# Fitting a nanobody to a Dabb family protein

A surface that mixes charged side chains, small greasy patches and exposed backbone is awkward to bind. A partner must cover the nonpolar parts while making up for the water it strips from the polar ones. That is the problem at this site, which spans helix, loop and strand on a Dabb family protein from an unclassified Oceanispirochaeta.

Target sequence: MVRHIVLFSFNYPLDSNEVQELNSNFDKLPSLIPEVVKYAAGSNMSPENLEKGYQMCYVLDFKDAKDRDTYLVHPHHKAFVESAKPVLKDVLVFDFVPGEV

Starting nanobody, 117 residues: DVQLVESGGGVVQPGGSLRLSCVASGYTLRDLGVGWYRQAPGKEREKVAHINIEGKITYADSAKGRFTISRDESKNTVYLQMNSLRPEDTAAYYCRAVRAEGGRIYWGQGTLVTVSS

Modelled complex:
């Protein structure tokens, strides 16, 4: 299993129409791209003030790295990326295999 | 919310056929991405066949030409017709549904398919 973690920082307030539309579009990807086995998303609720400006987190699980790569080049993912570019200030991506150190 | 119940699993000989059914309740099947996934012992759950929210059908390479996914919206049911079954098709088969709003993924409890002589 491959876990794909995405953190976003935005050029707009979290409650703006721009960010709400981006989140709605991200939420549709699991219904469009069957390689996504698990999906969760949420805004930061940590009290530690260590989020470094990142405001939203998206966690996606894939069977393996091949399926993760299929997701990354998928036409719907590419369309999402293009629509997200003007809204995104910064992106952090971290992929790992759960249980491997 | 969405509930999924699979049926139709069983034991068959190589070359045999099975038809799996997944009945959805709590939401209209037309508005869901739906599909069949499987998990063999010691392996990760993988796509077998899927109908996405736009109606596009995809198959895993291992299923292509042998398996057919379909749905009957009047019965709120998704089917998987499995032909020319092989021992490597042995797995628990799961129905999956995904709502476009919120990206919520729902799984059935699974139905076991065993292909052995």

All structures and binding outcomes here are computed predictions, not experimental measurements. Residues are numbered sequentially along each chain, without an antibody numbering scheme. Each variant is built from, and compared with, the best design so far, called the incumbent. The first incumbent is the starting nanobody, which cannot be placed reliably on the target.

## 1. His50Tyr and Gly103Ser

This variant enlarges an aromatic ring in the binder's CDR2 loop and gives a CDR3 glycine a small polar side chain. Neither original residue has known partners. The modelled interaction gets weaker, and both mutations are dropped. The placement remains uncertain, and either change could be responsible.

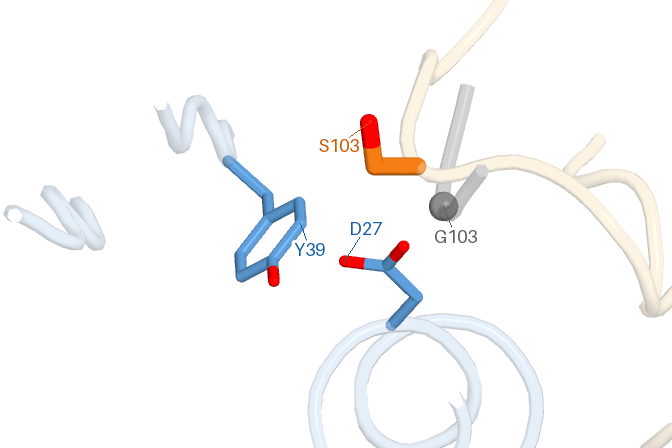
Gly103Ser near target Asp27 and Tyr39, with the old side chain gray, the new one orange and target residues blue, as in all close-ups. The close-ups each come from a single predicted structure, whose polar contacts are dashed; the text goes by what most predictions agree on, which may be fewer bonds.

## 2. Ile53Val

Ile53 in CDR2, whose contacts are undetermined, is shortened by one carbon. The result is a weaker modelled interaction. Valine keeps the branched shape but offers less nonpolar surface, a possible cost that the unsettled structure cannot confirm.

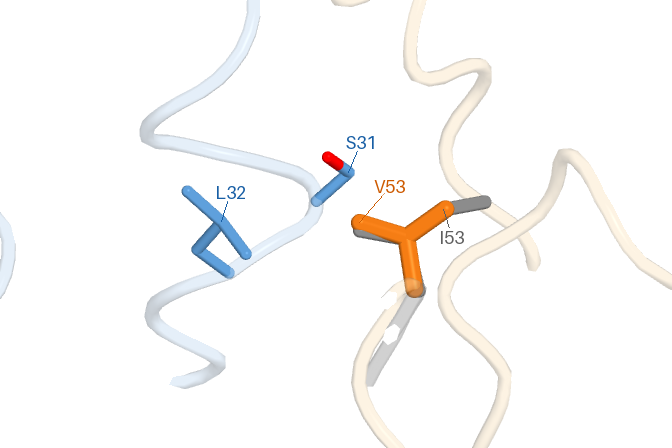
Ile53Val beside target Ser31 and Leu32.

## 3. Arg96Lys and Ile105Leu

Two conservative mutations alter CDR3 residues with no established contacts, one retaining positive charge and the other nonpolar bulk. The modelled interaction is essentially unchanged, so the incumbent stays. With the docking still unclear, both could be harmless, or their effects could cancel.

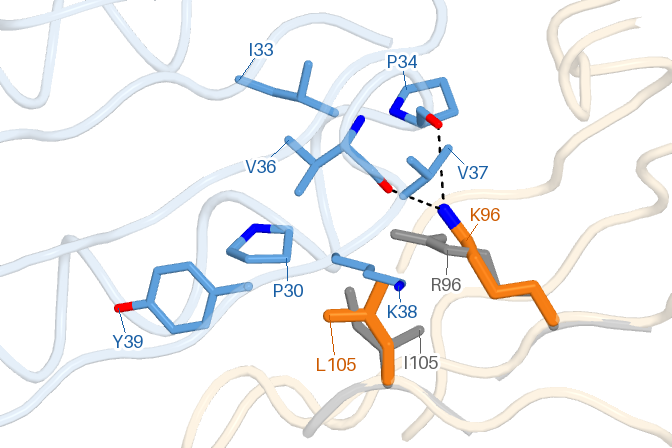
Arg96Lys and Ile105Leu with target Pro30, Pro34, Val36 and neighboring residues.

## 4. Ile53Asp

The binder's Ile53, still without defined partners, now becomes a short acid. This weakens the modelled interaction. No dependable structure emerges, but the losses with both valine and aspartate suggest that the full nonpolar side chain is useful here.

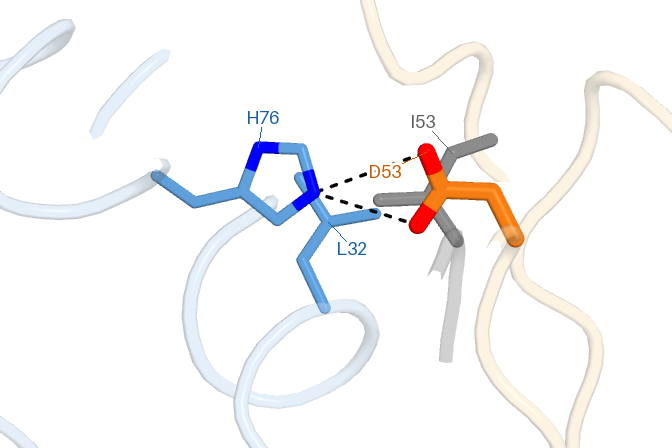
Ile53Asp near target Leu32 and His76, with the old binder laid onto the new pose.

## 5. Ala100Glu

Ala100 in CDR3 has no assignable contacts, and glutamate adds length and negative charge in its place. The modelled interaction comes out weaker. Charged groups are costly to draw out of water, though the placement is too doubtful to show whether that happens.

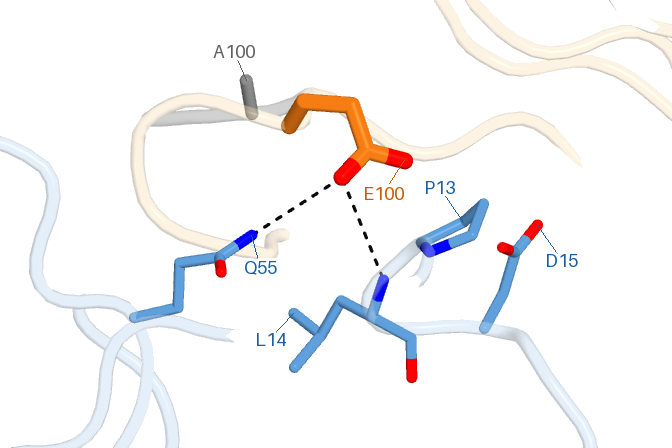
Ala100Glu near target Pro13, Leu14, Asp15 and Gln55, with the old binder laid onto the new pose.

## 6. Gly103Leu

The binder's Gly103, its surroundings unresolved, receives a bulky nonpolar side chain. The modelled interaction weakens, again without a reliable structure. Glycine can adopt backbone angles that other residues resist, and this position may need that freedom or simply lack room.

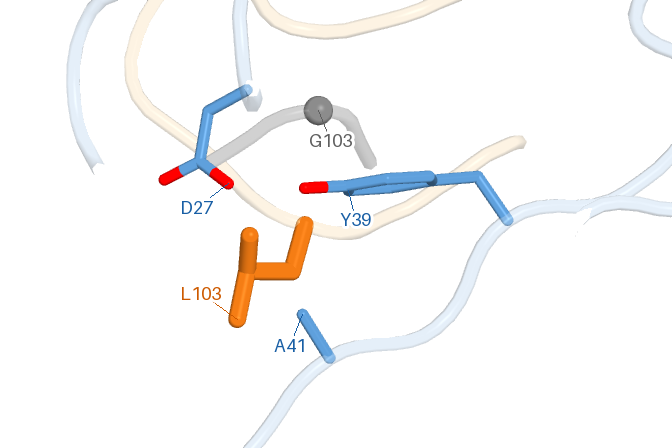
Gly103Leu with target Asp27, Tyr39 and Ala41.

## 7. Ile105Leu

This CDR3 mutation returns alone, moving the branch point of a side chain whose partners are unknown. A weaker modelled interaction follows. No trustworthy contacts explain it, but the comparison with variant 3 hints that Lys96 offset a cost of leucine there.

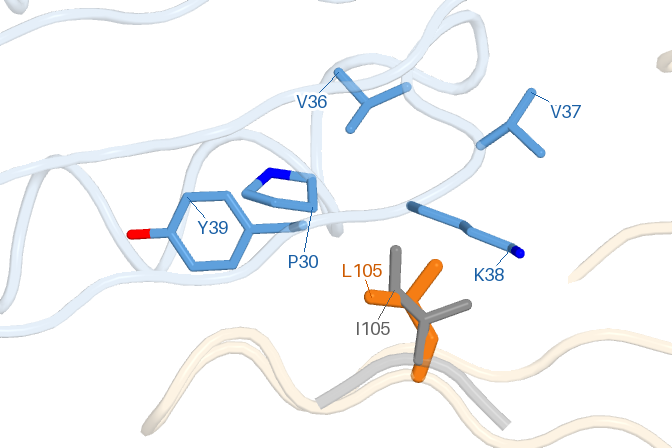
Ile105Leu beside target Pro30, Val36, Val37, Lys38 and Tyr39.

## 8. Ala100Tyr

A large aromatic ring replaces the binder's Ala100, whose neighbors remain undefined. The modelled interaction loses strength, and the docking stays ambiguous. Tyrosine and glutamate differ chemically but both far outsize alanine, so a compact residue may suit this position.

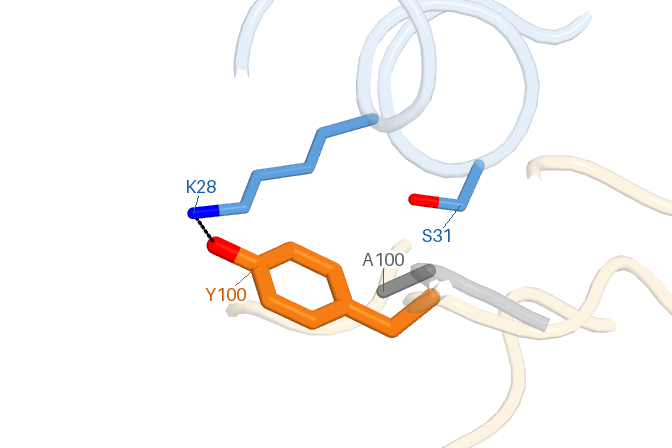
Ala100Tyr near target Lys28 and Ser31.

## 9. Glu54Phe

Glu54 in CDR2, with no identified partner, trades its carboxylate for a nonpolar ring. Here the modelled interaction gets weaker, leaving the starting nanobody as incumbent. Phenylalanine's side chain cannot form conventional hydrogen bonds, which may matter, although the structure is too uncertain to say.

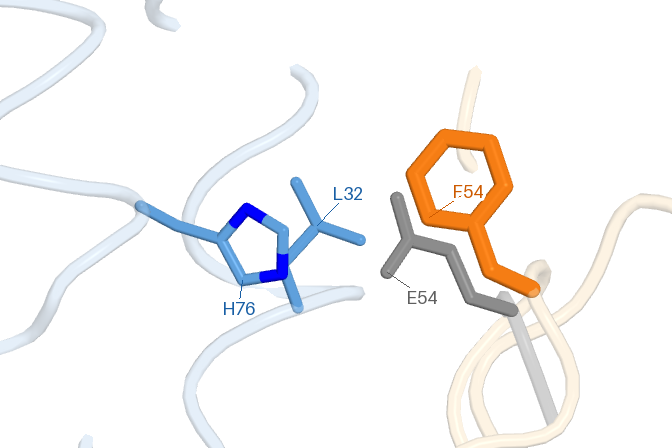
Glu54Phe with target Leu32 and His76.

## 10. Arg30Ser and Thr58Asp

One mutation removes a positive charge from CDR1, and the other adds a negative charge to CDR2. Neither old residue can be assigned contacts. The modelled interaction gets stronger, and this variant becomes the incumbent.

The nanobody now has a credible position on the target. Its Ser30 makes no consistent contact, while Asp58 lies by target Pro34 and close to Glu35, whose like charge should repel it. These contacts do not explain the gain, and neither mutation can be credited alone.

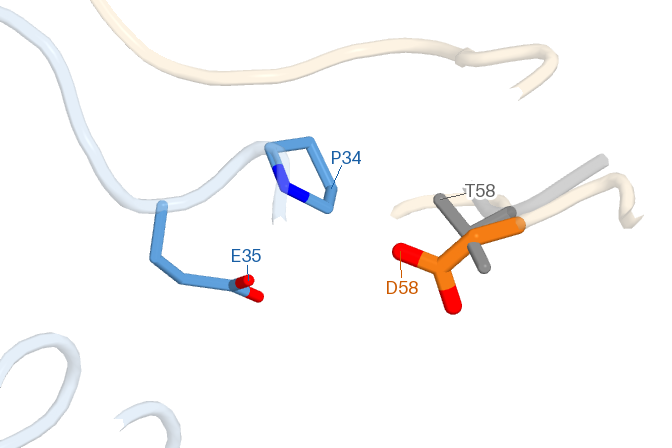
Thr58Asp beside target Pro34 and Glu35.

## 11. Ala100Pro

In the new incumbent, Ala100 only grazes the target helix at Asp27, Lys28 and Ser31. Substituting proline strengthens the modelled interaction, and the mutation is carried forward.

Pro100 brushes the same residues just as lightly, so the benefit may come from loop shape. Proline is compact, unlike glutamate and tyrosine, and its ring restricts the backbone, possibly holding CDR3 ready to bind.

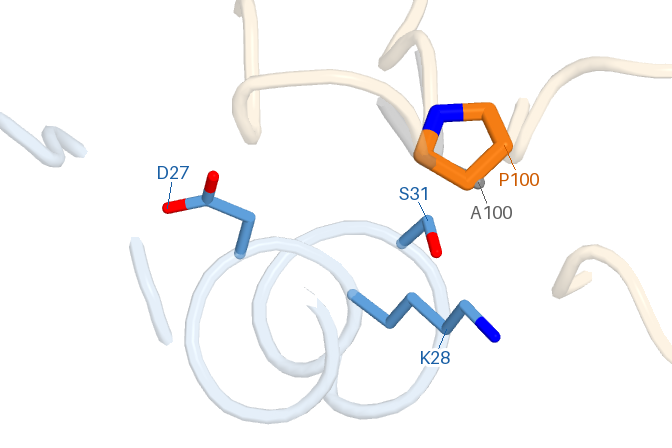
Ala100Pro with target Asp27, Lys28 and Ser31.

## 12. Asp58Glu and Gly102Ala

This variant lengthens the binder's Asp58, which rests against target Pro34 near Glu35, and adds a methyl group to CDR3's Gly102, which skims target Asp27 and Tyr39. The modelled interaction becomes much weaker, and neither mutation is kept.

Both new residues retain the old contacts. Elsewhere, binder Ile105 gains packing against target Pro30 and Tyr39, but binder Asn52 loses its hydrogen bond to the backbone of target Leu32. That bond may outweigh the added packing, though which mutation disturbs it is unclear.

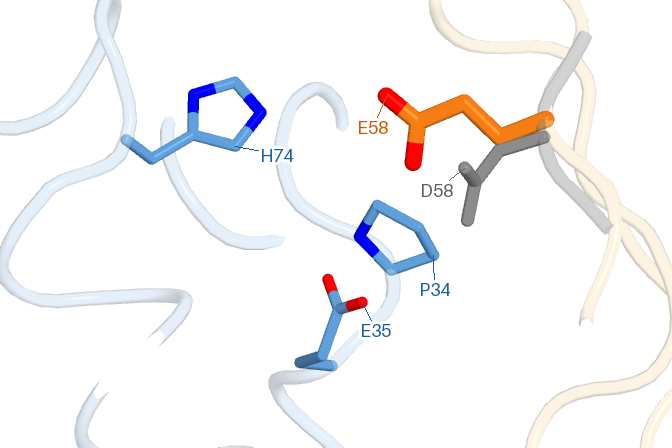
Asp58Glu near target Pro34, Glu35 and His74.

## 13. Gly102His and Gly103His

Both CDR3 glycines become histidine. Gly102 sits at the fringe of target Asp27 and Tyr39, whereas Gly103 forms a backbone-to-backbone hydrogen bond with Asp27. The modelled interaction weakens sharply, so the incumbent stands.

The nanobody no longer docks convincingly. A side chain at 103 may obstruct the close approach of the backbones, which would fit the earlier losses with leucine and the serine-containing pair. This variant alone cannot separate the two histidines.

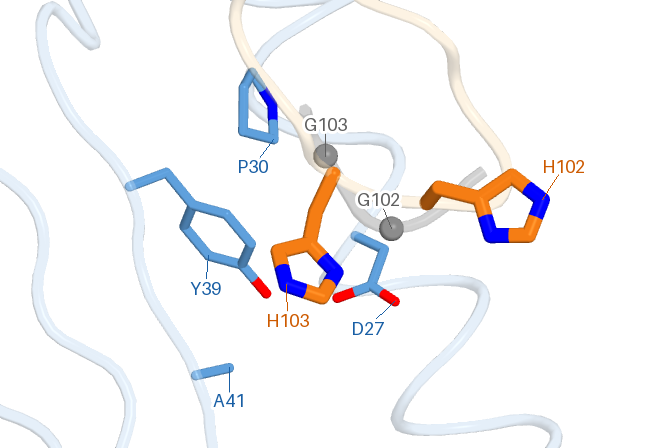
Gly102His and Gly103His with target Asp27, Pro30, Tyr39 and Ala41.

## 14. Pro100Ser

The binder's Pro100, in glancing contact with target Asp27, Lys28 and Ser31, gives way to serine. A far weaker modelled interaction results, and proline stays.

Serine keeps the same faint contacts, so these do not account for the drop. Small size is evidently not enough, which supports the inference that proline helps by constraining the loop.

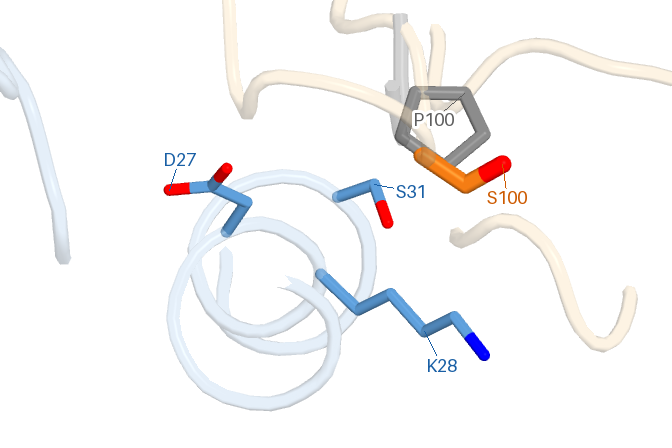
Pro100Ser beside target Asp27, Lys28 and Ser31.

## 15. Asn52Pro

Proline now replaces Asn52 in CDR2, which lies against target Leu32 and hydrogen-bonds to its backbone. The modelled interaction gets much weaker, and the mutation is discarded.

Pro52 still touches Leu32 but cannot donate a hydrogen bond. Binder Glu54 also loses its bond to target His76. New packing, of binder Pro100 on target Lys28 and binder Ile105 on target Pro30, apparently fails to compensate. As in variant 12, extra packing seems a poor exchange for CDR2's polar anchoring.

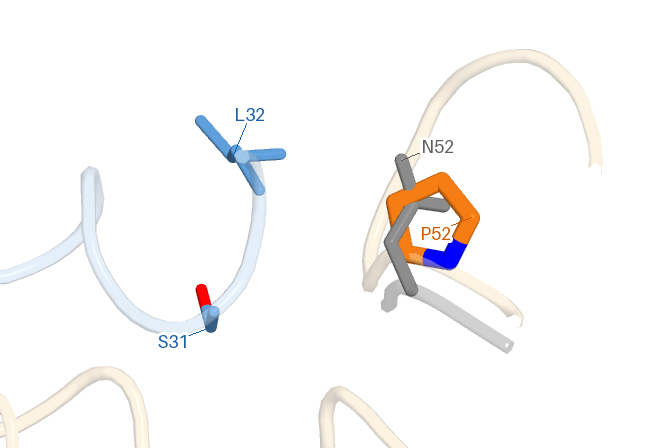
Asn52Pro with target Ser31 and Leu32.

## 16. Gly102His

The binder's Gly102, at the edge of target Asp27 and Tyr39, becomes histidine while Gly103 stays intact. The modelled interaction grows stronger, making this the new incumbent.

His102 itself remains in only slight contact with those residues, but binder Ile105 gains packing against target Val36 and Val37. Histidine may therefore act indirectly, by adjusting how CDR3 lies. The result also points to His103, alone or combined with His102, as the trouble in variant 13, and shows that position 102 need not be glycine.

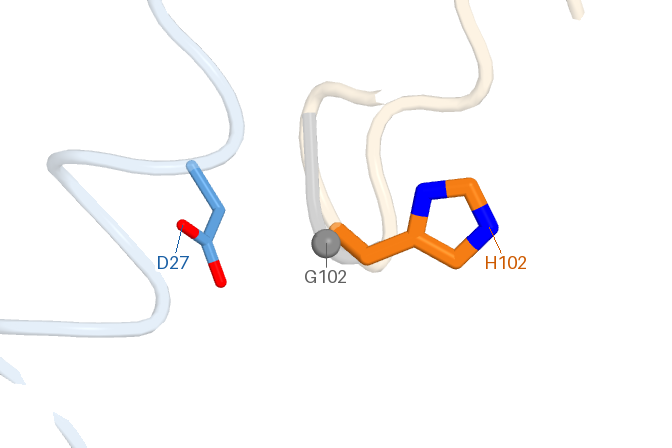
Gly102His near target Asp27.

## 17. Glu101Leu

Glu101 in CDR3 makes only marginal contact with target Asp27, and leucine removes its charge. The modelled interaction falls off steeply, so glutamate is retained.

The variant has no dependable placement, and so light an original contact does not explain the loss. Glutamate may support the loop's shape or favor its exposure to water.

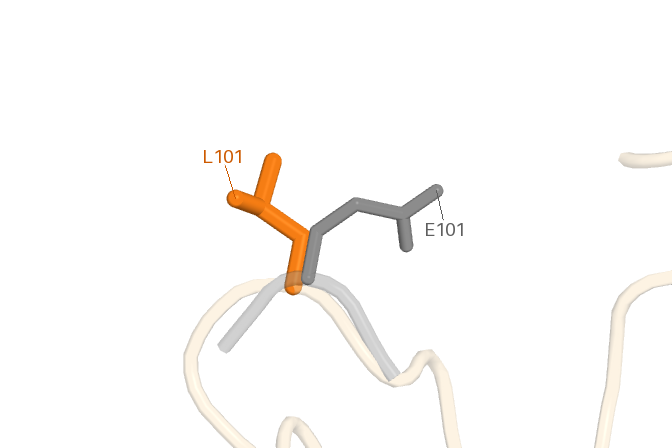
Glu101Leu, with no target residue close enough to be drawn.

## The resulting design

The best design is variant 16, carrying Arg30Ser, Thr58Asp, Ala100Pro and Gly102His. Its modelled interaction is far stronger than that of the starting nanobody, although confidence in the predicted interface is only moderate.

Final sequence: DVQLVESGGGVVQPGGSLRLSCVASGYTLSDLGVGWYRQAPGKEREKVAHINIEGKIDYADSAKGRFTISRDESKNTVYLQMNSLRPEDTAAYYCRAVRPEHGRIYWGQGTLVTVSS

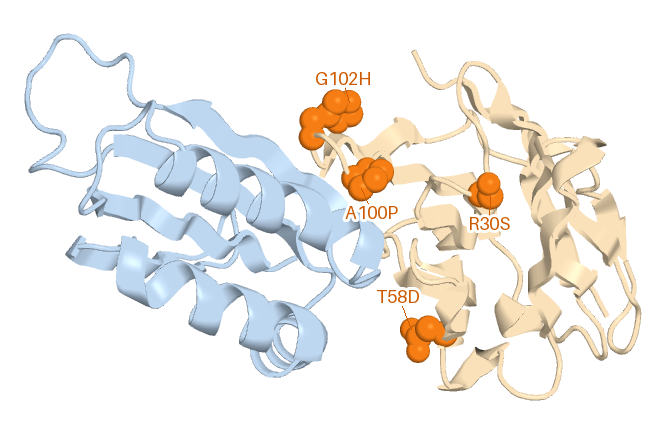
The whole final complex, with the target pale blue, the binder pale orange and side chains that differ from the start as orange spheres.

## What this target wants from a binder

The predictions favor hydrogen bonds to the target's exposed backbone, surrounded by close packing. In CDR2, that means a hydrogen-bonding side chain at 52, where asparagine engages the backbone of target Leu32. Nonpolar Ile53 covers target Ser31 and Leu32 while bonding backbone to backbone with Ser31, and polar Glu54 reaches target His76.

In CDR3, Arg96 bonds to the backbone of target Pro30 and Val36. Nonpolar Val98 covers target Pro30 and Ser31, and Ile105 lies across Pro30, Val36, Val37 and Lys38. Glycine is preferred at 103, where the backbone meets target Asp27. Proline at 100, glutamate at 101 and histidine at 102 are favored despite scant contact, perhaps because they shape the loop.

The binder's Tyr37, Lys47 and His50 surround target Pro34, with Tyr37 bonding to its backbone and Lys47 forming a salt bridge to target Glu35, though none was tested alone. Ser30 and Asp58 are supported only as a pair.

The predictions argue against proline at binder position 52, valine or aspartate at 53, phenylalanine at 54, large or polar replacements at 100, leucine at 101 or 105, and added bulk at 103. They also caution against gaining packing at the expense of the CDR2 hydrogen bonds.